Researcher: The surface this antibody Fv covers on its target, a bacterial DUF2442 domain-containing protein, spans strands, short helices and loops, with acidic side chains scattered among aromatic ones.

The target is: MRILNVMPLENHTLAVTFEDQMTRYCSIAEYLHQEVFAALVDPVAFAKVRNGGYFVEWENGADLSADTLFIDSRETPDIKA

The starting design is: VH: EVQLQESGPSLVKPSQTLSLTCSVTGDSIAGLDLSWIRKFPGNKLEYMGYIDHKGRTSYHPSLKSRISITRDTSKNQYYLQLNSVTTEDTATYYCARYRAFYWGQGTSVTVSS VL: DIVLTQSPATLSVTPGDSVSLSCRASQSVGSYLHWYQQKSHESPRLLIKYAKTLESGIPSRFSGSGSGTDFTLSINSVETEDFGMYFCQQSYNSPYTFGGGTKLEIK

This is the structural model for those sequences.
Amino acid sequence: MRILNVMPLENHTLAVTFEDQMTRYCSIAEYLHQEVFAALVDPVAFAKVRNGGYFVEWENGADLSADTLFIDSRETPDIKA
Amino acid sequence: EVQLQESGPSLVKPSQTLSLTCSVTGDSIAGLDLSWIRKFPGNKLEYMGYIDHKGRTSYHPSLKSRISITRDTSKNQYYLQLNSVTTEDTATYYCARYRAFYWGQGTSVTVSS
Amino acid sequence: DIVLTQSPATLSVTPGDSVSLSCRASQSVGSYLHWYQQKSHESPRLLIKYAKTLESGIPSRFSGSGSGTDFTLSINSVETEDFGMYFCQQSYNSPYTFGGGTKLEIK
């Protein structure tokens, strides 16, 4: 599914709006152990996420497919502080 | 809903190339990561490799010299080629989304003379 | 390669019994351990992702626990549709690998 919008939230969570106009919430915390994602622990780096249409991408070359974001997402945000 | 369907020959002769297709419906493969997995007689599973949403591939080291995974986004299809097959390549072959979370129906391939 | 060792190889039970299936990794895989069920003539079905997260549509009698090297799939009160093969799979490091499986069969 194509991504219409991506918005970085707290706790390494992305709000992702797909072409069906539904927004889902995907934590990337489990990816932070991987070398290319490790810099995203810094919330400033995490916030510099871009919509690539069929993926999201950060300045350091880390990327996640639209399918990954959908599979690892939930319909409601994890709001806990 | 995303659906995966494997297709190809059910019988291949030793030393030939096995060629399989994974046809995808319900979404564009431009945003998918796809794996090929096989199940041998005796219930042993082997993760053969994957192709990601940018067309980058990763292969099991034991297959690296003879495996190729490709895709055609305009046809919404993925392809597996396995060169120089032997009877030990007899298995059921599956395509699966992402880290093998969601599997196709599988296609049975026998390598025999 | 990360070797996943599943035990027991076969588990014979009566419907209504509660069971635990073991998967042990040769090195830490963190929480990148997933559980699948495969019944005769069917494709594998995801039950548990990331060690503990129940997949949508999977009955709540299934649960997963563990991290690092030792993982458990638990089935509370086995039903007749639960008989079949169970596989663990790690997605921590390439090549991704599967366990040898546990056959859950009727006693």

Modeller: The structures are computed, and every effect on binding comes from calculation rather than experiment. Numbering runs sequentially along each chain. HC and LC mark the binder's heavy and light chains, and residues without a prefix belong to the target. Each new design is compared with the working design, the best so far.

Researcher: Would HC H53I, in CDR-H2, outcompete the starting design?

Modeller: No, it is predicted to lose by a wide margin. HC H53 rests against F55 and S65 and hydrogen-bonds to D63, whereas the isoleucine design has no reliable pose. Isoleucine offers neither a flat ring nor a hydrogen-bond donor in its side chain, and either loss may matter.

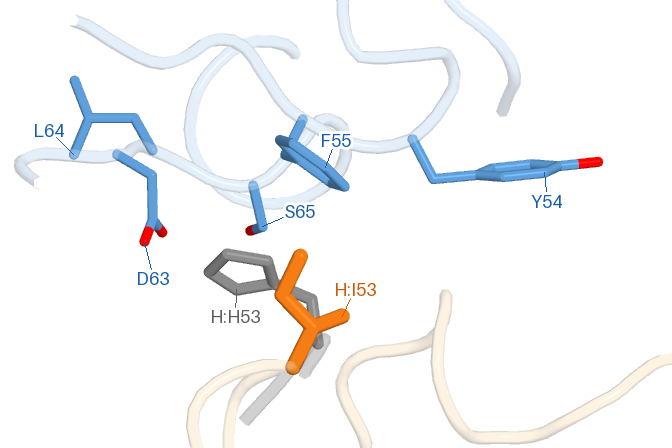
HC H53I beside F55, D63 and S65, with the old side chain gray, the new one orange and target residues blue. Dashes in these pictures mark polar contacts in a single prediction; a bond that most other predictions lack is treated as absent in the text.

Researcher: What is the binding consequence of HC R56N, in the same loop?

Modeller: Reduced binding is predicted. HC R56 forms a salt bridge with D63, and asparagine is shorter and neutral. This design cannot be placed with confidence either, so the missing charge is only a likely explanation.

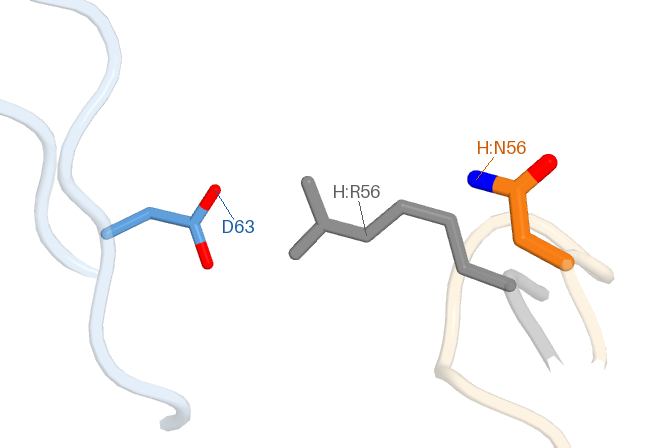
HC R56N near D63, laid onto the earlier design's pose.

Researcher: Would LC G30S with LC Y32S, both in CDR-L1, count as affinity-maturing?

Modeller: Yes, predicted affinity rises. LC position 30 has no lasting contact before or after. LC Y32 packs and hydrogen-bonds with E30 and H33, while serine only grazes E30. Elsewhere, HC H53 gains packing on L64 and LC Y92 a backbone hydrogen bond to H33. Removing the ring may let the binder settle differently, though neither mutation can be credited alone. Both enter the working design.

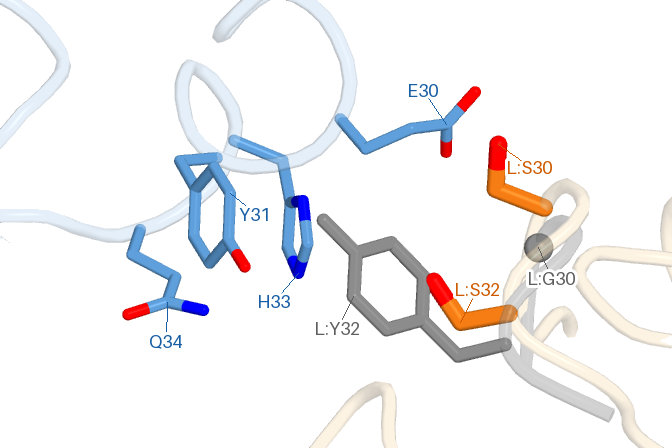
LC Y32S and LC G30S, with E30, Y31, H33 and Q34.

Researcher: Would HC D27G in CDR-H1 with HC K54F in CDR-H2 beat the working design?

Modeller: No, it would plausibly lose. HC D27 hydrogen-bonds to the backbone of M1, although it lies near the like-charged E19; glycine loses contact. Phenylalanine keeps the packing of HC K54 on F55 and D63 but forfeits its salt bridges to E57 and D63. Either loss could be responsible.

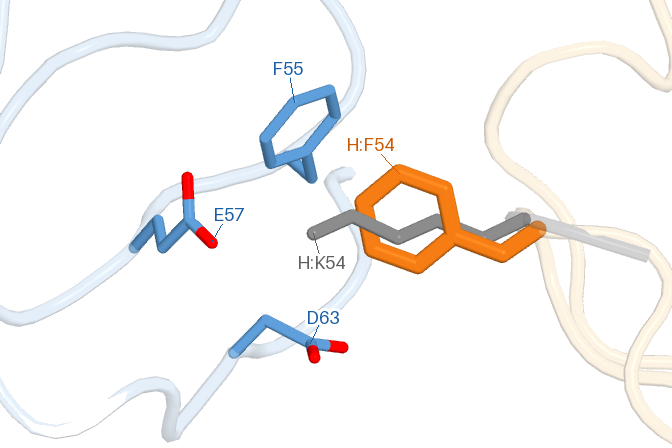
HC K54F beside F55, E57 and D63.

Researcher: How does HC A30R, in CDR-H1, affect binding?

Modeller: Enhanced binding is predicted, and the mutation is carried forward. Alanine and arginine both lie against Y54. A long, positive side chain could cover more of that ring and suit the acidic surface, but no new contact appears to confirm this.

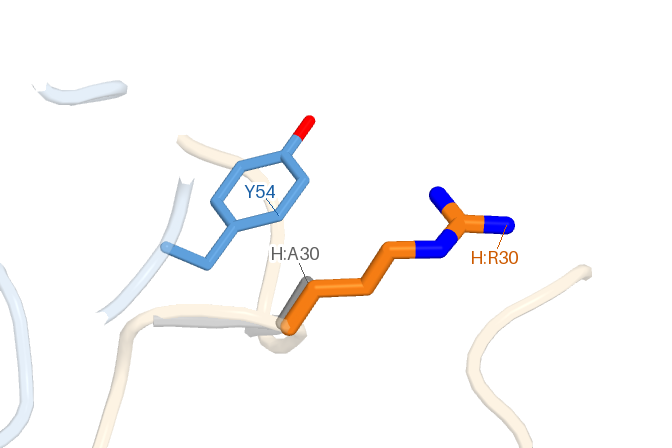
HC A30R next to Y54.

Researcher: Would LC N93K, in CDR-L3, mature affinity?

Modeller: No, predicted affinity stays about flat, so we keep the asparagine. Neither side chain holds a contact with the target, and the loss of the hydrogen bond from HC R99 to Y31 has no evident net cost. Extra positive charge seems to do little this far out.

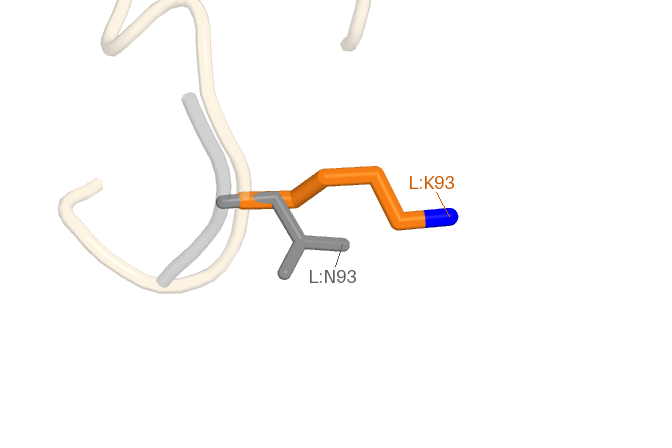
LC N93K, with no target residue close enough to be drawn.

Researcher: Would HC R97G with HC R99W, in CDR-H3, outcompete the working design?

Modeller: No, it is expected to fall behind. HC R97 makes a salt bridge with D67, and HC R99 makes one with E30 while packing and hydrogen-bonding with Y31. Neither replacement keeps hold of the target, and LC Y50 stops packing on D72. HC Y102 picks up contact with D67, apparently too little to replace the charge pairing.

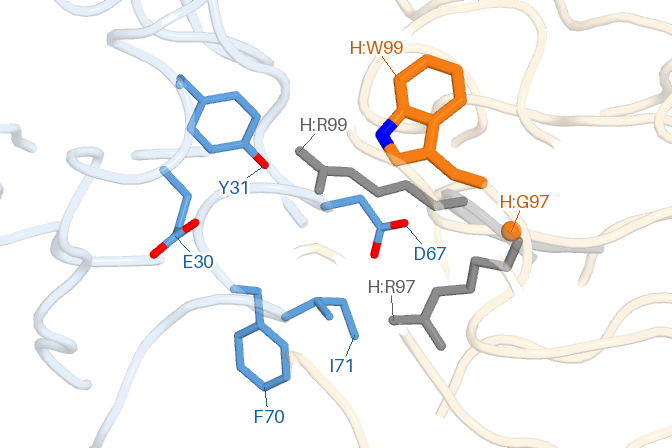
HC R99W and HC R97G, with E30, Y31, D67 and I71.

Researcher: What follows from HC G31K in CDR-H1 together with LC S32D in CDR-L1?

Modeller: Greatly reduced binding is predicted. Lysine preserves the backbone hydrogen bond of HC G31 to D67 and adds packing on M1, R2 and Y54, but HC S28 comes off Y54. Aspartate puts a negative charge by E30, which serine merely brushed. Crowding, repulsion or both could outweigh the added contacts.

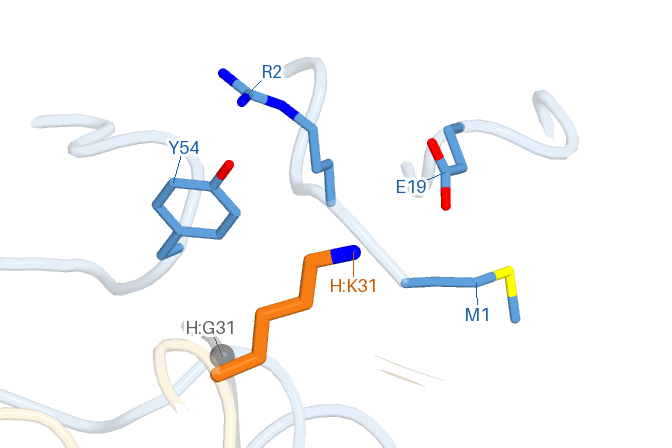
HC G31K among M1, R2, E19 and Y54.

Researcher: Would HC G31V with LC Y92H, in CDR-L3, be affinity-maturing?

Modeller: No, predicted affinity erodes sharply. Valine loses the backbone hydrogen bond to D67 and hardly reaches that residue. Histidine packs on H33, where LC Y92 only skims H33 and Q34 in the working design. A branched side chain may disturb a backbone shape that glycine allows, but the mutations are not separated.

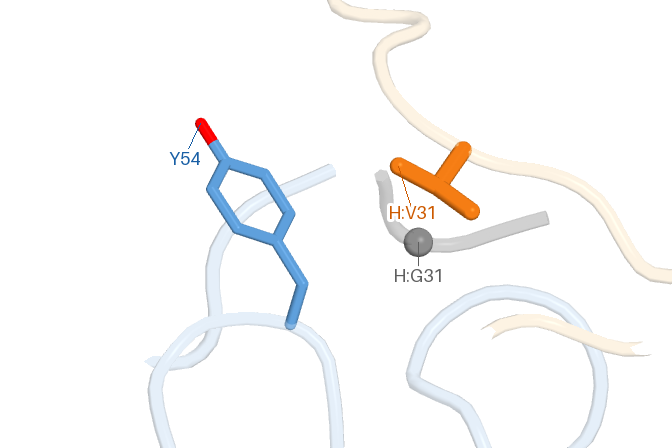
HC G31V near Y54.

Researcher: Would HC L32Y in CDR-H1 with HC H53E do better than the working design?

Modeller: No, it is predicted to do far worse. HC L32 packs on D67, and HC H53 lies across F55, L64 and S65 while bonding to D63. The new design gives no dependable pose. Glutamate could be repelled by D63, and tyrosine might be too bulky.

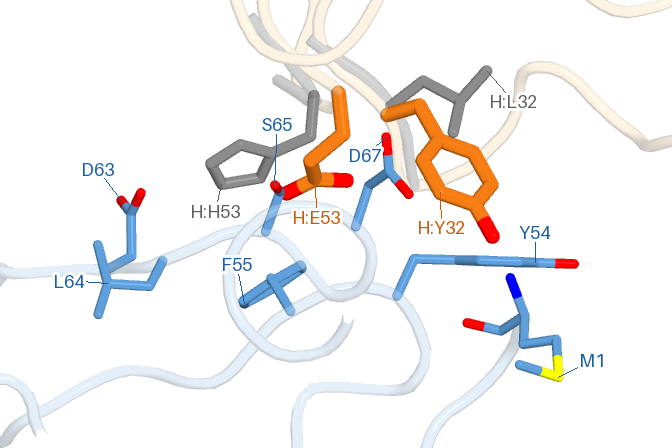
HC H53E and HC L32Y near F55, D63, S65 and D67, laid onto the earlier design's pose.

Researcher: And the consequence of HC L32H with HC H53Y?

Modeller: Reduced binding is predicted. Histidine packs on D67 as leucine does, and tyrosine retains the hydrogen bond to D63 and packing on F55 and S65. However, contact with L64 goes, as does the packing of HC S28 on Y54 and HC K54 on D63. A ring and a donor may not suffice if the fit around them shifts.

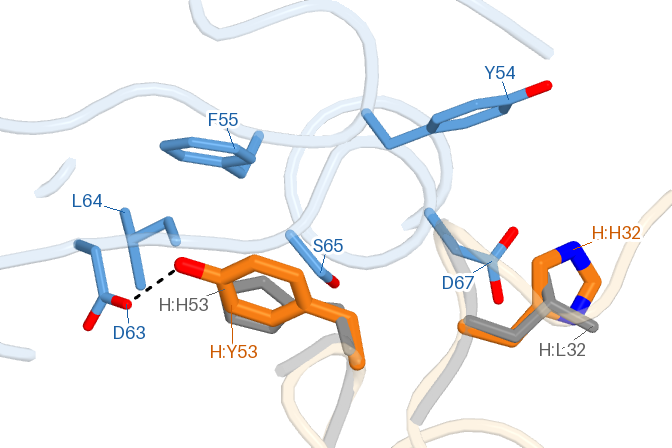
HC H53Y and HC L32H, with F55, D63, L64, S65 and D67.

Researcher: Would HC D27V with HC R99V mature affinity?

Modeller: No, computed affinity falls. HC V27 removes the charge near E19 and packs on M1, but cannot make the aspartate's hydrogen bond. HC V99 gives up the arginine's contacts with E30 and Y31, and HC S28 leaves Y54. Small hydrophobic side chains seem poor substitutes for these polar contacts, though the cost cannot be divided between them.

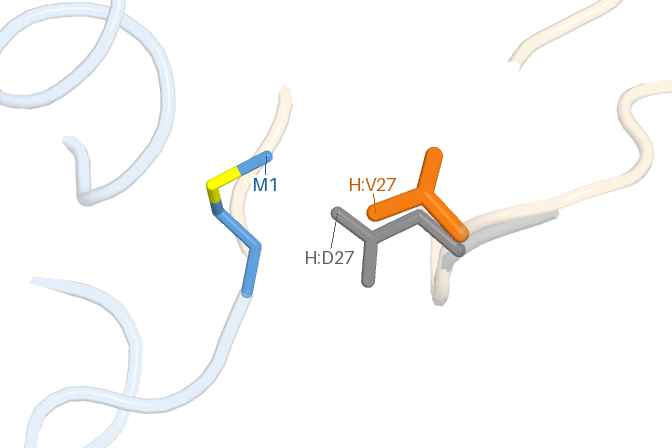
HC D27V beside M1.

Researcher: Would HC R30A with HC Y98E, in CDR-H3, outcompete the working design?

Modeller: No, it is expected to lose heavily. HC Y98 hydrogen-bonds to Y31 and D72 and packs on T68, I71 and D72. The new design has no trustworthy pose. It undoes the favorable arginine at Y54 and swaps a ring for an acid near D72, and both may contribute.

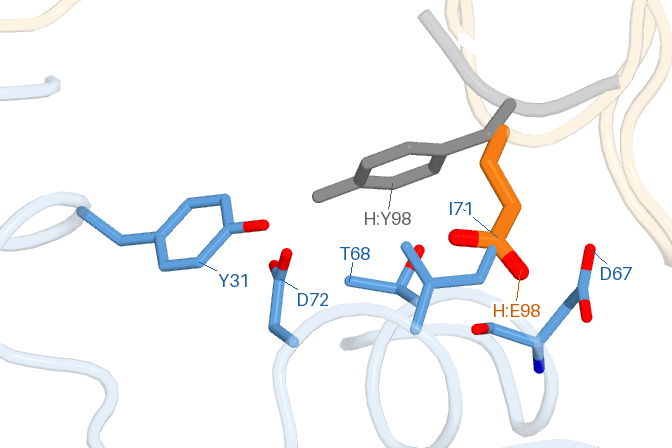
HC Y98E near Y31, T68, I71 and D72, laid onto the earlier design's pose.

Researcher: What does HC Y98D do by itself?

Modeller: Predicted binding drops steeply, again with no convincing pose. In this setting, aspartate presumably fails to replace the tyrosine's packing and hydrogen bonds, and it may be repelled by D72.

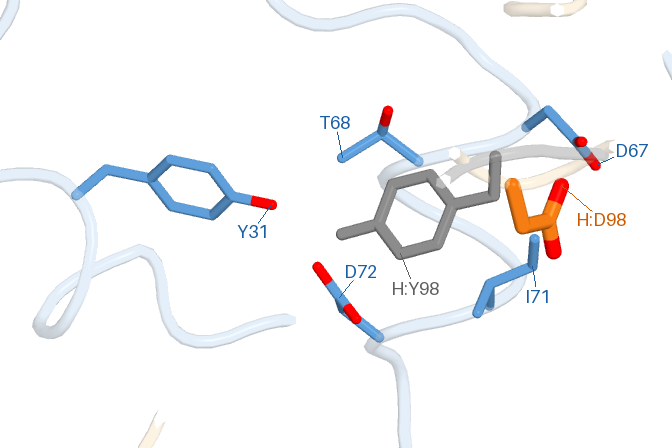
HC Y98D near Y31, T68, I71 and D72, laid onto the earlier design's pose.

Researcher: Would HC R30G with LC Y50E, in CDR-L2, count as affinity-maturing?

Modeller: No, it brings a large predicted loss. Glycine scarcely touches Y54, on which the arginine packs. LC Y50 lies against E30 and D72 and hydrogen-bonds to D72, whereas glutamate just brings a like charge toward E30. Lost packing and repulsion are both plausible causes.

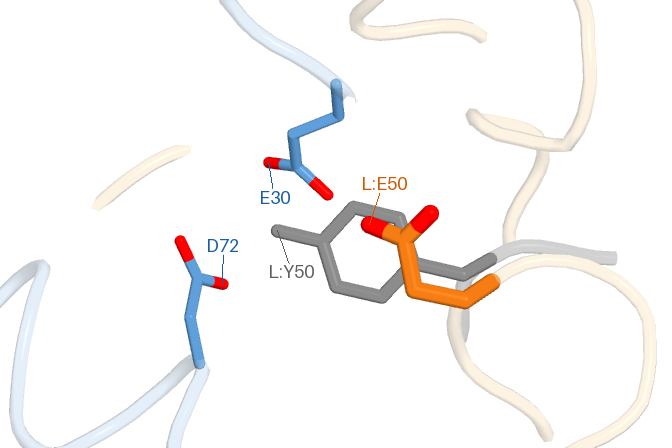
LC Y50E with E30 and D72.

Researcher: Would HC Y98D with HC R99K outcompete the working design?

Modeller: Yes, plausibly it would, and it becomes the working design. HC D98 gives up the tyrosine's hydrogen bonds but makes one to T68 and still packs on I71, despite lying near D72. HC K99 keeps the packing and hydrogen bond with Y31 but lacks the arginine's salt bridge to E30. Since HC Y98D alone fares so poorly, its effect evidently depends on its neighbor. The contacts do not explain the gain, and there is no design with HC R99K alone.

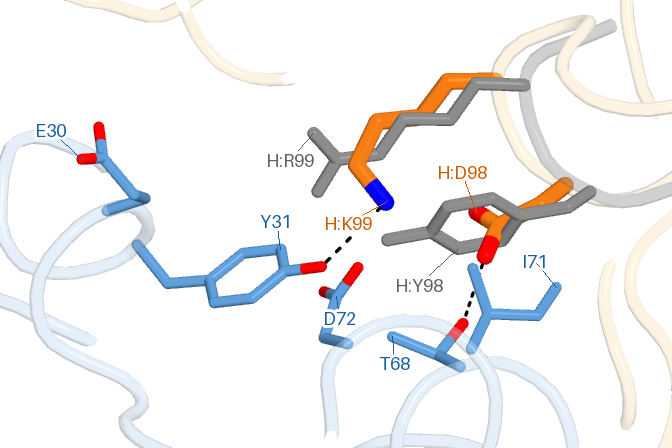
HC Y98D and HC R99K, with E30, Y31, T68, I71 and D72.

Researcher: What is the binding consequence of HC L32M with LC K52T, in CDR-L2?

Modeller: Essentially unaltered binding is predicted, so neither is kept. Methionine packs on D67 much as leucine does, and LC position 52 stays clear of the target. LC S32 gains a hydrogen bond to E30 without evident benefit.

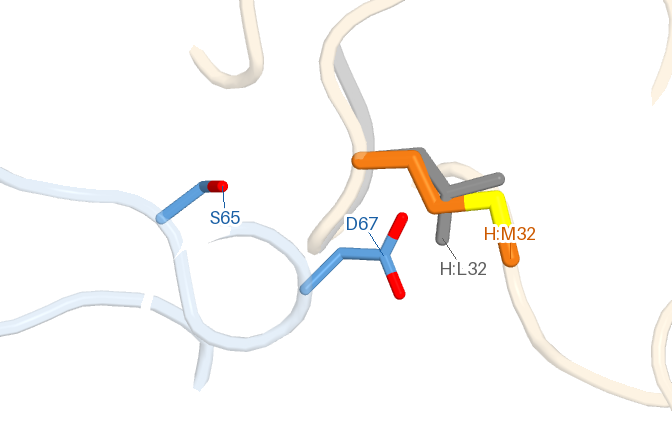
HC L32M beside S65 and D67.

Researcher: Which design is best overall?

Modeller: The one carrying HC A30R, HC Y98D, HC R99K, LC G30S and LC Y32S. Its interface is modelled with confidence, and it is predicted to bind far better than the start.

Its sequence is: VH: EVQLQESGPSLVKPSQTLSLTCSVTGDSIRGLDLSWIRKFPGNKLEYMGYIDHKGRTSYHPSLKSRISITRDTSKNQYYLQLNSVTTEDTATYYCARDKAFYWGQGTSVTVSS VL: DIVLTQSPATLSVTPGDSVSLSCRASQSVSSSLHWYQQKSHESPRLLIKYAKTLESGIPSRFSGSGSGTDFTLSINSVETEDFGMYFCQQSYNSPYTFGGGTKLEIK

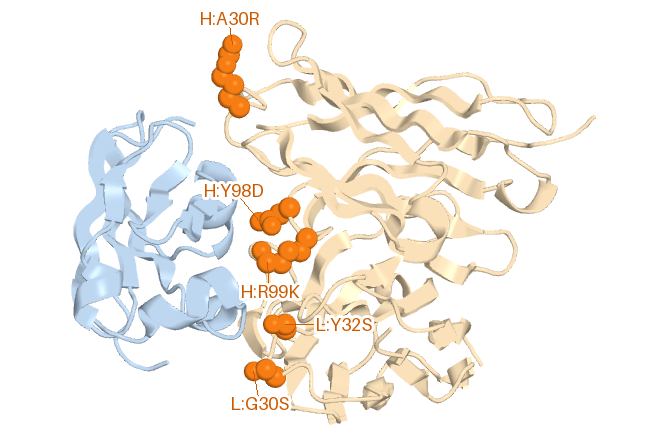
The final complex, with the target pale blue, the binder pale orange and side chains that differ from the start as orange spheres.

Researcher: What does this target want from a binder?

Modeller: The predictions favor positive charges and hydrogen-bond donors facing its acids: HC K54 and HC R56 at E57 and D63, HC H53 bonding to D63 while packing along the strands, and HC R97 at D67. In CDR-H1, they favor arginine at HC 30 against Y54, probably glycine at HC 31, and leucine or methionine at HC 32. HC D27 bonds to M1 and HC D33 to S65 and T68, although HC D33 is never varied.

Across the helices, the favored designs have a long basic side chain at HC 99 against Y31 and keep LC Y50 between E30 and D72, while HC F101 and HC Y102 cover I71. HC 98 takes tyrosine, or aspartate when lysine follows it. Serine is favored at LC 32, at least alongside LC S30.

The predictions argue against removing the positive charges that pair with D63 and D67, replacing HC H53, enlarging HC G31, or pointing light-chain acids at E30. Much of that evidence comes from paired mutations, and as HC 98 shows, a side chain has to be judged together with its neighbors.